# Designing a nanobody against a Clostridium botulinum phage protein

The target is a phage protein from Clostridium botulinum, and the sequence used here may be just one domain of it.

Target sequence: MNMKKCTYVAILTQDLECGGYCITFPDFKGCITEGDDIADAYYMAHDALELHLTGMLEDGDEIPSPTDLKDIKLEKGQYTMIVQVEV

The site combines a helical stretch, running from target A39 to T54, with a strand at T33 and E34 and the loop residues I32, D36 and D37. It is rich in acidic side chains, interspersed with the less polar Y43, M44, A48 and L51.

The binder is a 122-residue nanobody (VHH) with the binding loops CDR1, CDR2 and CDR3.

Starting sequence: QVQLVESGGGSVQAGGSLRLSCAASGSISSNYQMGWYRQAPGKQRELVAAINSRGDPYYADFVKGRFTISRDNAKNTVYLQMNSLKPEDTAVYYCKAREEASIDGDPLPKYWGQGTQVTVSS

Numbering runs sequentially along each chain and follows no antibody scheme. Every structure and binding outcome here is computed, not measured. Each candidate is made by editing the current lead, the best binder so far, and is compared with it.

## Y58R

What is the call on Y58R: keep, cut or indifferent?

Prediction: Keep; binding improves. In CDR2, the tyrosine rests against target Y43. Arginine preserves that contact and adds a salt bridge to target D40, which plausibly outweighs the packing lost at binder A50, R54 and E100. This candidate becomes the current lead.

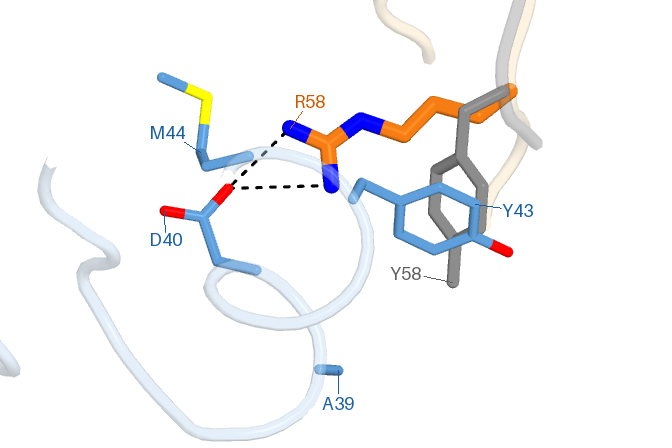
Y58R beside target A39, D40, Y43 and M44, with the old side chain in gray, the new one in orange and target residues in blue. In every panel, a dashed line is a polar contact in that particular model; the discussion ignores those that don't recur across predictions.

## E100R

Does E100R strengthen or weaken the complex?

Prediction: It weakens it greatly. The CDR3 glutamate makes a backbone hydrogen bond to target T33 but lies near the like-charged D47. Arginine looks a natural partner for that acid, yet the candidate has no reliable pose, and the contacts do not say why. The edit is dropped.

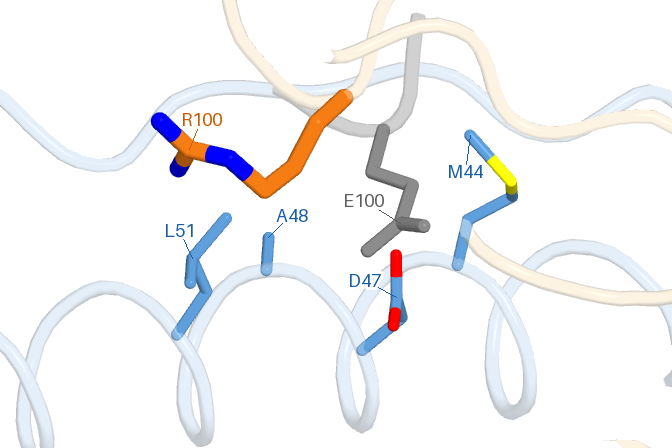
E100R near target M44, D47, A48 and L51.

## N52D

After N52D, how well does the nanobody bind?

Prediction: Probably less well than before. This CDR2 asparagine lies against target D47 and hydrogen-bonds to it. With aspartate, no dependable pose emerges, perhaps because a hydrogen-bond donor gives way to a charge that repels D47. Asparagine stays.

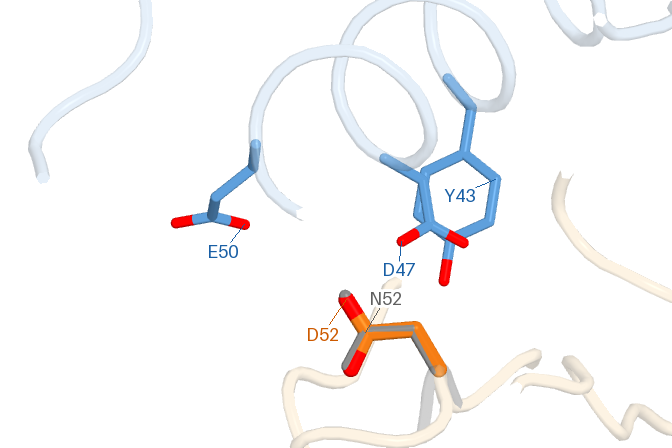
N52D with target Y43, D47 and E50.

## R98Q

Is R98Q one to keep, cut or shrug at?

Prediction: Cut; binding worsens. In CDR3, R98 forms salt bridges with target D36 and D40 and leans on M44. Glutamine offers only a hydrogen bond to the backbone of target E34. Binder R54 and E100 regain some packing, but apparently too little to replace the charge pairing.

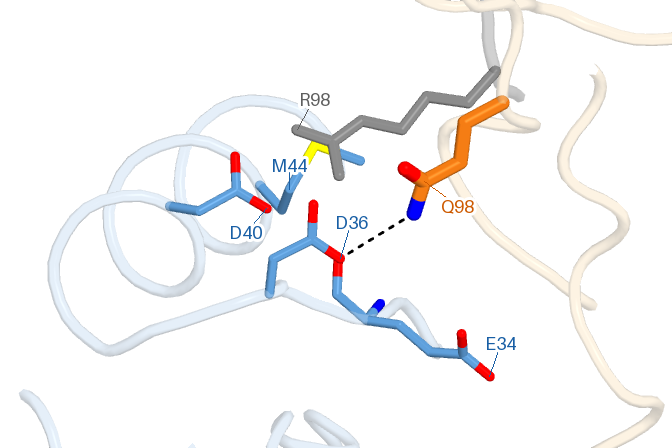
R98Q among target E34, D36, D40 and M44.

## E100R, A101V and P109K

Do E100R, A101V and P109K strengthen or weaken the complex?

Prediction: They strengthen it greatly. In CDR3, R100 keeps the backbone bond to target T33, pairs with D47 and lies against L51. V101 settles on target A48 and L51, where alanine made only glancing contact with the site. Position 109 has no lasting contact either way. Binder R54 and K110 lose their bridges to target D47 and D36 respectively, and L108 leaves target T33.

Since E100R alone fares badly, its value seems to depend on the accompanying edits, though neither is tested separately. All three enter the current lead.

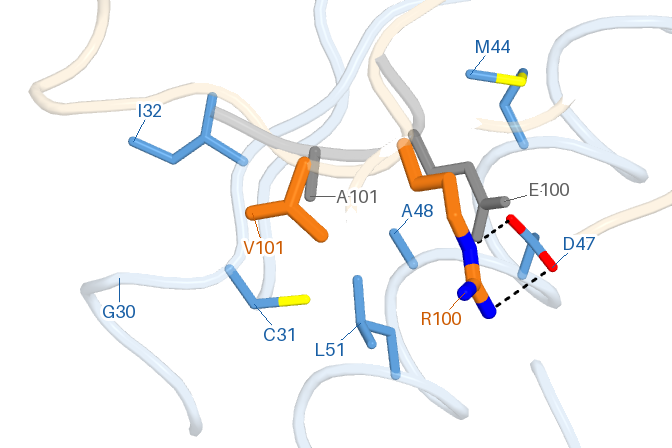
E100R and A101V with target G30, C31, I32, M44, D47, A48 and L51.

## L108Y

With L108Y, how well does the nanobody bind?

Prediction: Probably far less well. The CDR3 leucine sits against target E34 and makes a backbone hydrogen bond with it. Tyrosine leaves the binder without a credible pose; its ring may fit poorly beside the strand. Leucine stays.

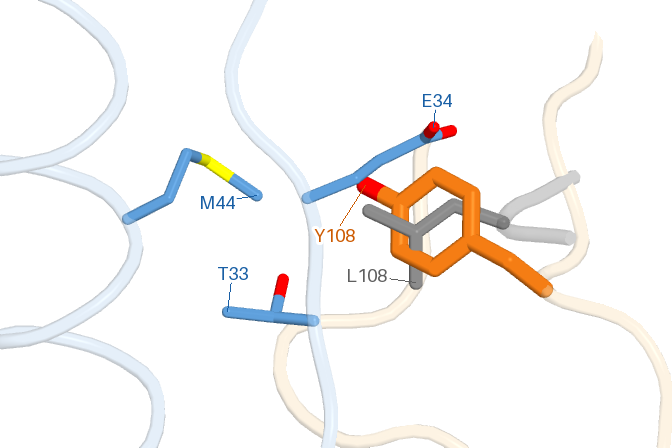
L108Y beside target T33, E34 and M44.

## K110Y

Keep, cut or indifferent on K110Y?

Prediction: Cut; binding worsens sharply. The CDR3 lysine forms a salt bridge with target E34, whereas tyrosine finds no stable contact. Losing a positive charge beside this acid is the likely cost.

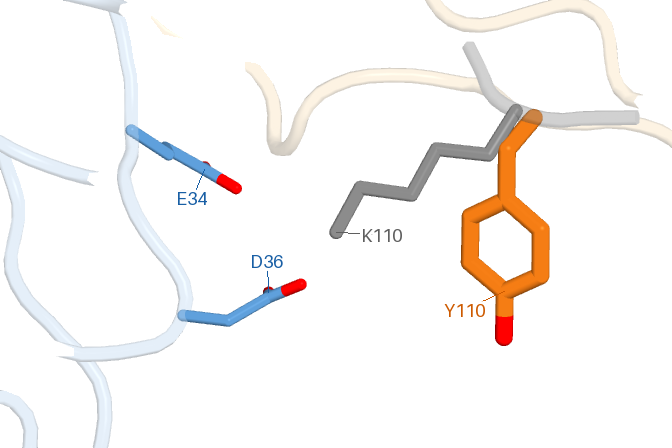
K110Y near target E34 and D36.

## Q33I

Is the complex stronger or weaker with Q33I?

Prediction: Stronger. The CDR1 glutamine only grazes target M44 and D47. Isoleucine nestles against both and against Y43, suggesting that a branched hydrophobic side chain suits this face of the helix. Binder N52 and D56 also gain backbone hydrogen bonds to target Y43, and R58 reaches target A39. The edit joins the current lead.

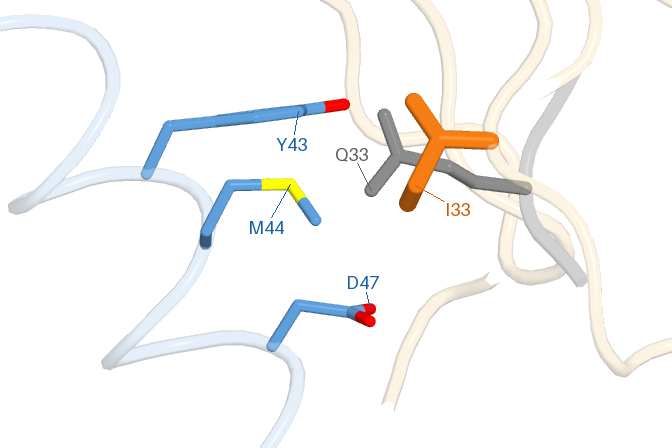
Q33I against target Y43, M44 and D47.

## K110R

How well does the nanobody bind after K110R?

Prediction: Probably about as well as before. Arginine retains lysine's salt bridge to target E34 and extends to D36. The added bridge brings no clear gain, so the positive charge may matter more than which residue carries it. The current lead keeps lysine.

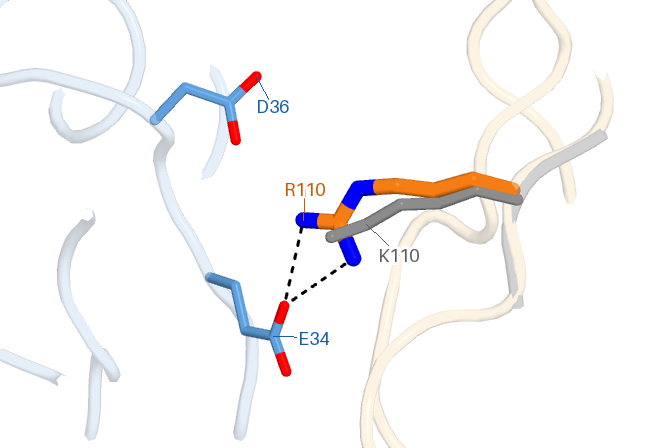
K110R with target E34 and D36.

## S102L

What is the verdict on S102L: keep, cut or indifferent?

Prediction: Cut; binding worsens. This CDR3 serine touches target I32, and their backbones share a hydrogen bond. Leucine preserves both contacts and spreads onto target T33 and E34, but binder L108 loses its backbone bond to E34. The extra bulk may unsettle the loop along the strand.

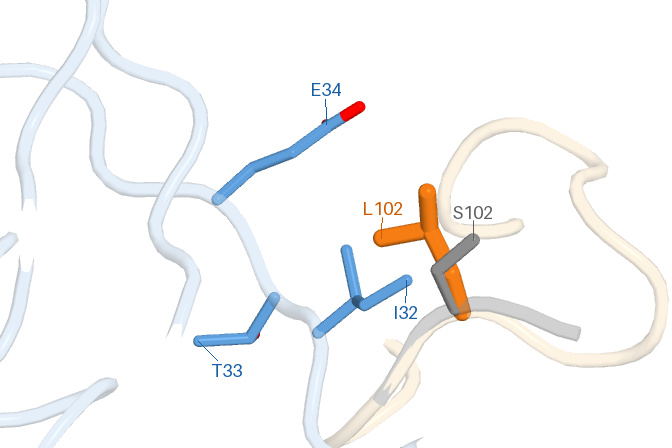
S102L alongside target I32, T33 and E34.

## R54N, E99Q and D106G

Do R54N, E99Q and D106G tighten or loosen the complex?

Prediction: They do neither. In CDR2, position 54 trades packing and a salt bridge with target E50 for a hydrogen bond. In CDR3, position 99 still only brushes target M44, while G106 skims target E34 where aspartate had no regular contact. The effects could be small or could cancel. None is carried forward.

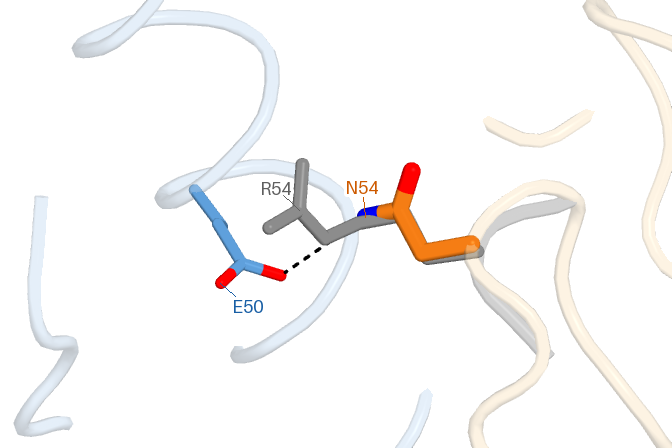
R54N next to target E50.

## I51V, D56S and E99D

After I51V, D56S and E99D, how well does the nanobody bind?

Prediction: Probably much less well. In CDR2, S56 keeps the backbone bond to target Y43 and removes a like charge near E50. Position 51 still hardly meets target Y43, and the same goes for CDR3 position 99 and target M44. These contacts do not explain the decline, and the set is dropped.

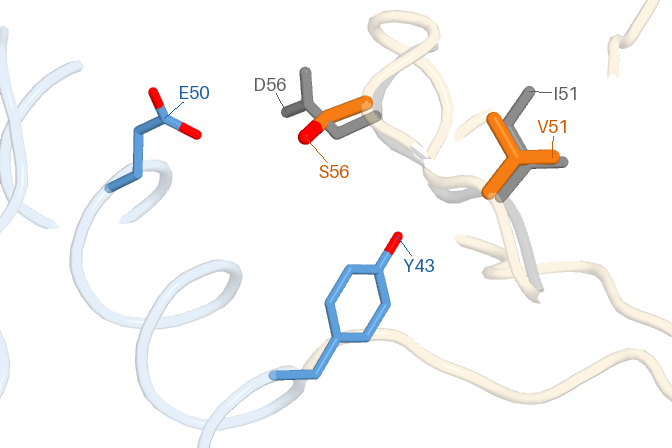
D56S and I51V near target Y43 and E50.

## S29F, I51V and K110R

What is the call on S29F, I51V and K110R: keep, cut or indifferent?

Prediction: Keep; binding improves. R110 again bridges target D36 as well as E34. Position 29 in CDR1 has no persistent contact before or after, and position 51 remains at the fringe of target Y43. Because K110R alone makes little difference, the contacts leave the gain unexplained. All three pass into the current lead.

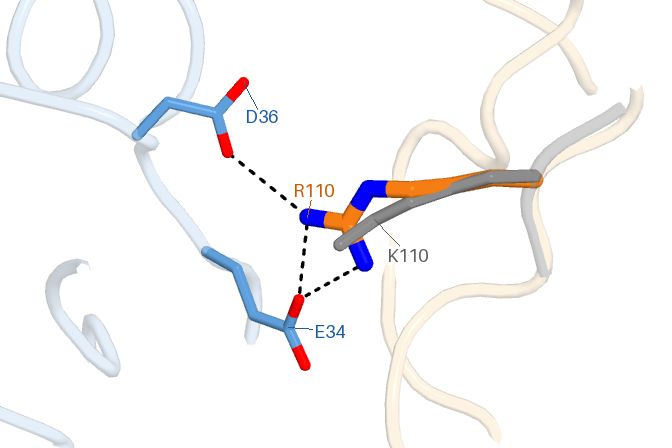
K110R facing target E34 and D36.

## V101P, S102D and P107M

Do V101P, S102D and P107M strengthen or weaken the complex?

Prediction: They weaken it severely. In the current lead's CDR3, V101 covers target A48 and L51, S102 bonds to the backbone of I32, and P107 grazes E34. The candidate has no trustworthy pose. Moving a proline could reshape the loop, and aspartate adds charge near an acidic surface, but the cause is not isolated. The set is discarded.

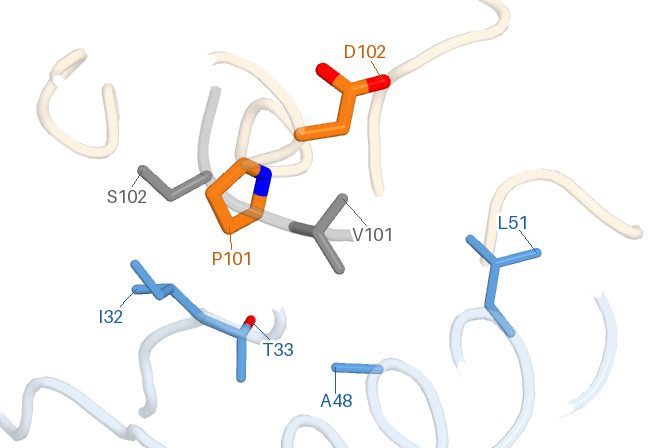
V101P and S102D with target I32, T33, A48 and L51.

## V101Y

How well does the nanobody bind with V101Y?

Prediction: Probably less well. Valine contacts both target A48 and L51, while tyrosine reaches only L51, and binder N52 no longer rests on target D47. The ring may be too large to sit close to the helix. Valine stays.

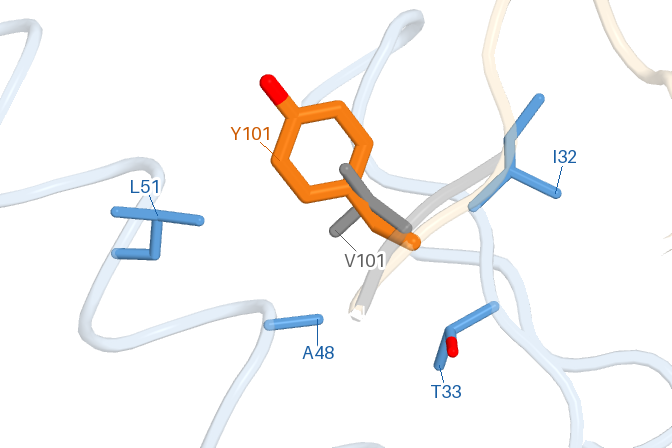
V101Y near target I32, T33, A48 and L51.

## L108M

Keep, cut or indifferent on L108M?

Prediction: Cut; binding worsens. Methionine lies across target T33 and E34 but lacks leucine's backbone bond to E34, and binder N52 loses its packing on target D47. Leucine's shape may position the backbone better.

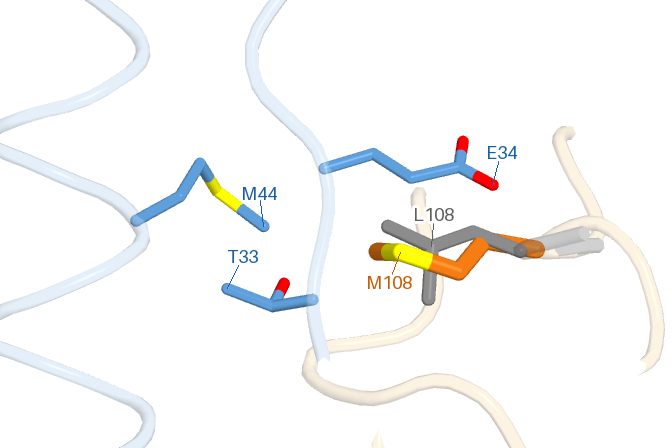
L108M by target T33, E34 and M44.

## D56M, R100N and P107H

Is the complex stronger or weaker after D56M, R100N and P107H?

Prediction: Much weaker. M56 keeps the backbone bond to target Y43, sheds the like charge near E50 and touches H46. H107 rests on target E34 and hydrogen-bonds to it, where proline scarcely reached. N100 still bonds to target T33, but its salt bridge to D47 becomes a hydrogen bond, and both it and V101 lose target L51. Those losses may dominate, although the edits are not separated. None is retained.

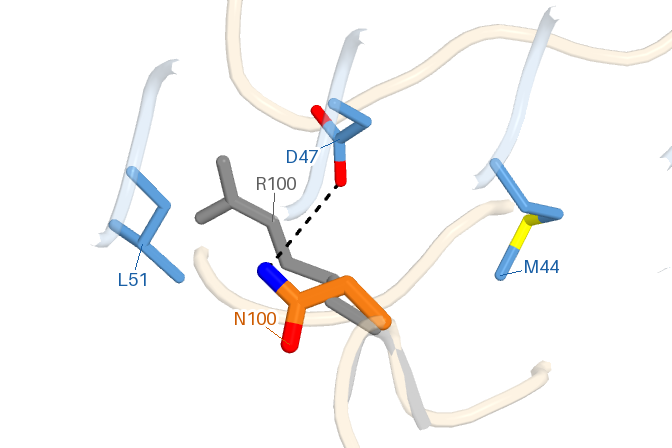
R100N with target M44, D47 and L51.

## L108F

After L108F, how well does the nanobody bind?

Prediction: Probably far less well. Phenylalanine spans target I32, T33 and E34, yet the backbone bond to E34 disappears and binder R58 comes off target A39. As with methionine, broader packing seems a poor trade for leucine's fit. Leucine stays.

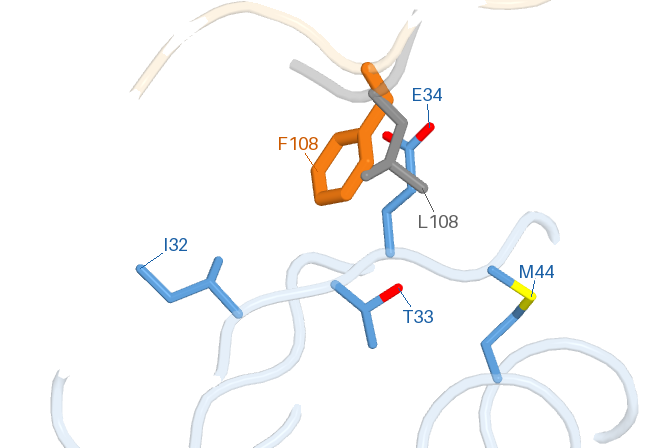
L108F beside target I32, T33, E34 and M44.

## I33L, R58V and E99R

What is the call on I33L, R58V and E99R: keep, cut or indifferent?

Prediction: Cut; binding worsens greatly. In the current lead, I33 sits on target Y43, M44 and D47, R58 bridges D37 and D40 while lying against A39 and Y43, and E99 just brushes M44. The candidate yields no convincing pose. Valine cannot form arginine's salt bridges, a plausible cause, but the other edits may contribute.

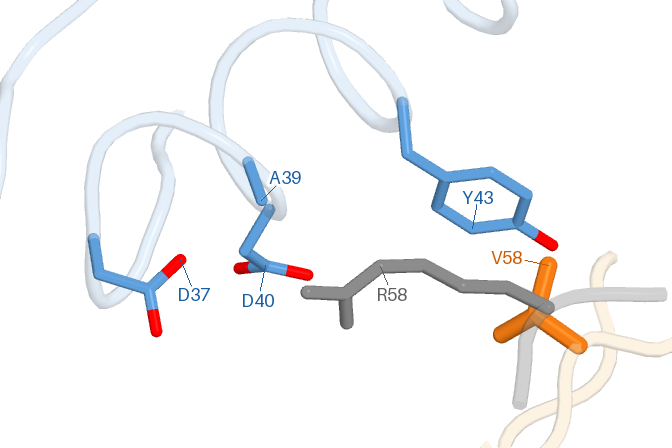
R58V with target D37, A39, D40 and Y43.

## The resulting design

The best design carries S29F, Q33I, I51V, Y58R, E100R, A101V, P109K and K110R. It is predicted to bind far better than the starting nanobody, with a confidently modelled interface.

Final sequence: QVQLVESGGGSVQAGGSLRLSCAASGSIFSNYIMGWYRQAPGKQRELVAAVNSRGDPRYADFVKGRFTISRDNAKNTVYLQMNSLKPEDTAVYYCKARERVSIDGDPLKRYWGQGTQVTVSS

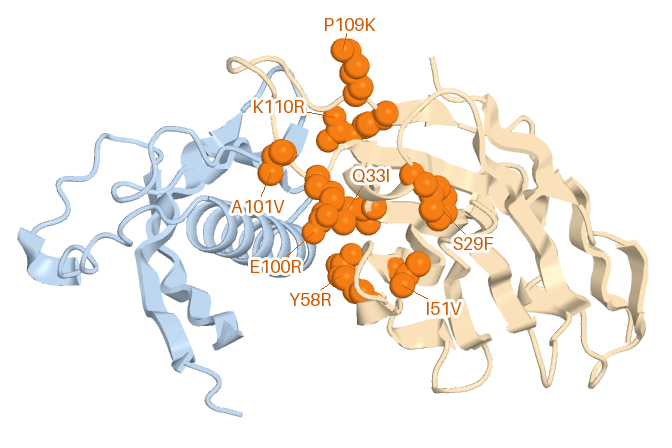
The whole final complex, with the target in pale blue, the binder in pale orange and side chains that differ from the start as orange spheres.

## What does this target want from a binder?

The predictions favor positive charges placed against the target's acids: binder R58 at target D37 and D40, R98 at D36 and D40, K96 at D36, and lysine or arginine at 110 beside E34. R100 pairs with target D47, but is favored only in the company of A101V and P109K. Binder R54 pairs with target E50, though it may be replaceable.

On the target helix, they favor compact, branched hydrophobic residues: binder I33 against Y43 and M44, and V101 against A48 and L51. A neutral hydrogen-bond donor, binder N52, suits target D47. Along the strand, the small S102 and the leucine at 108 support backbone bonds to target I32 and E34.

They disfavor aspartate at binder position 52, loss of positive charge at 98 or 110, tyrosine at 101, leucine at 102, and aromatics or methionine at 108. Extra packing tends not to help predicted binding here when it costs a backbone hydrogen bond.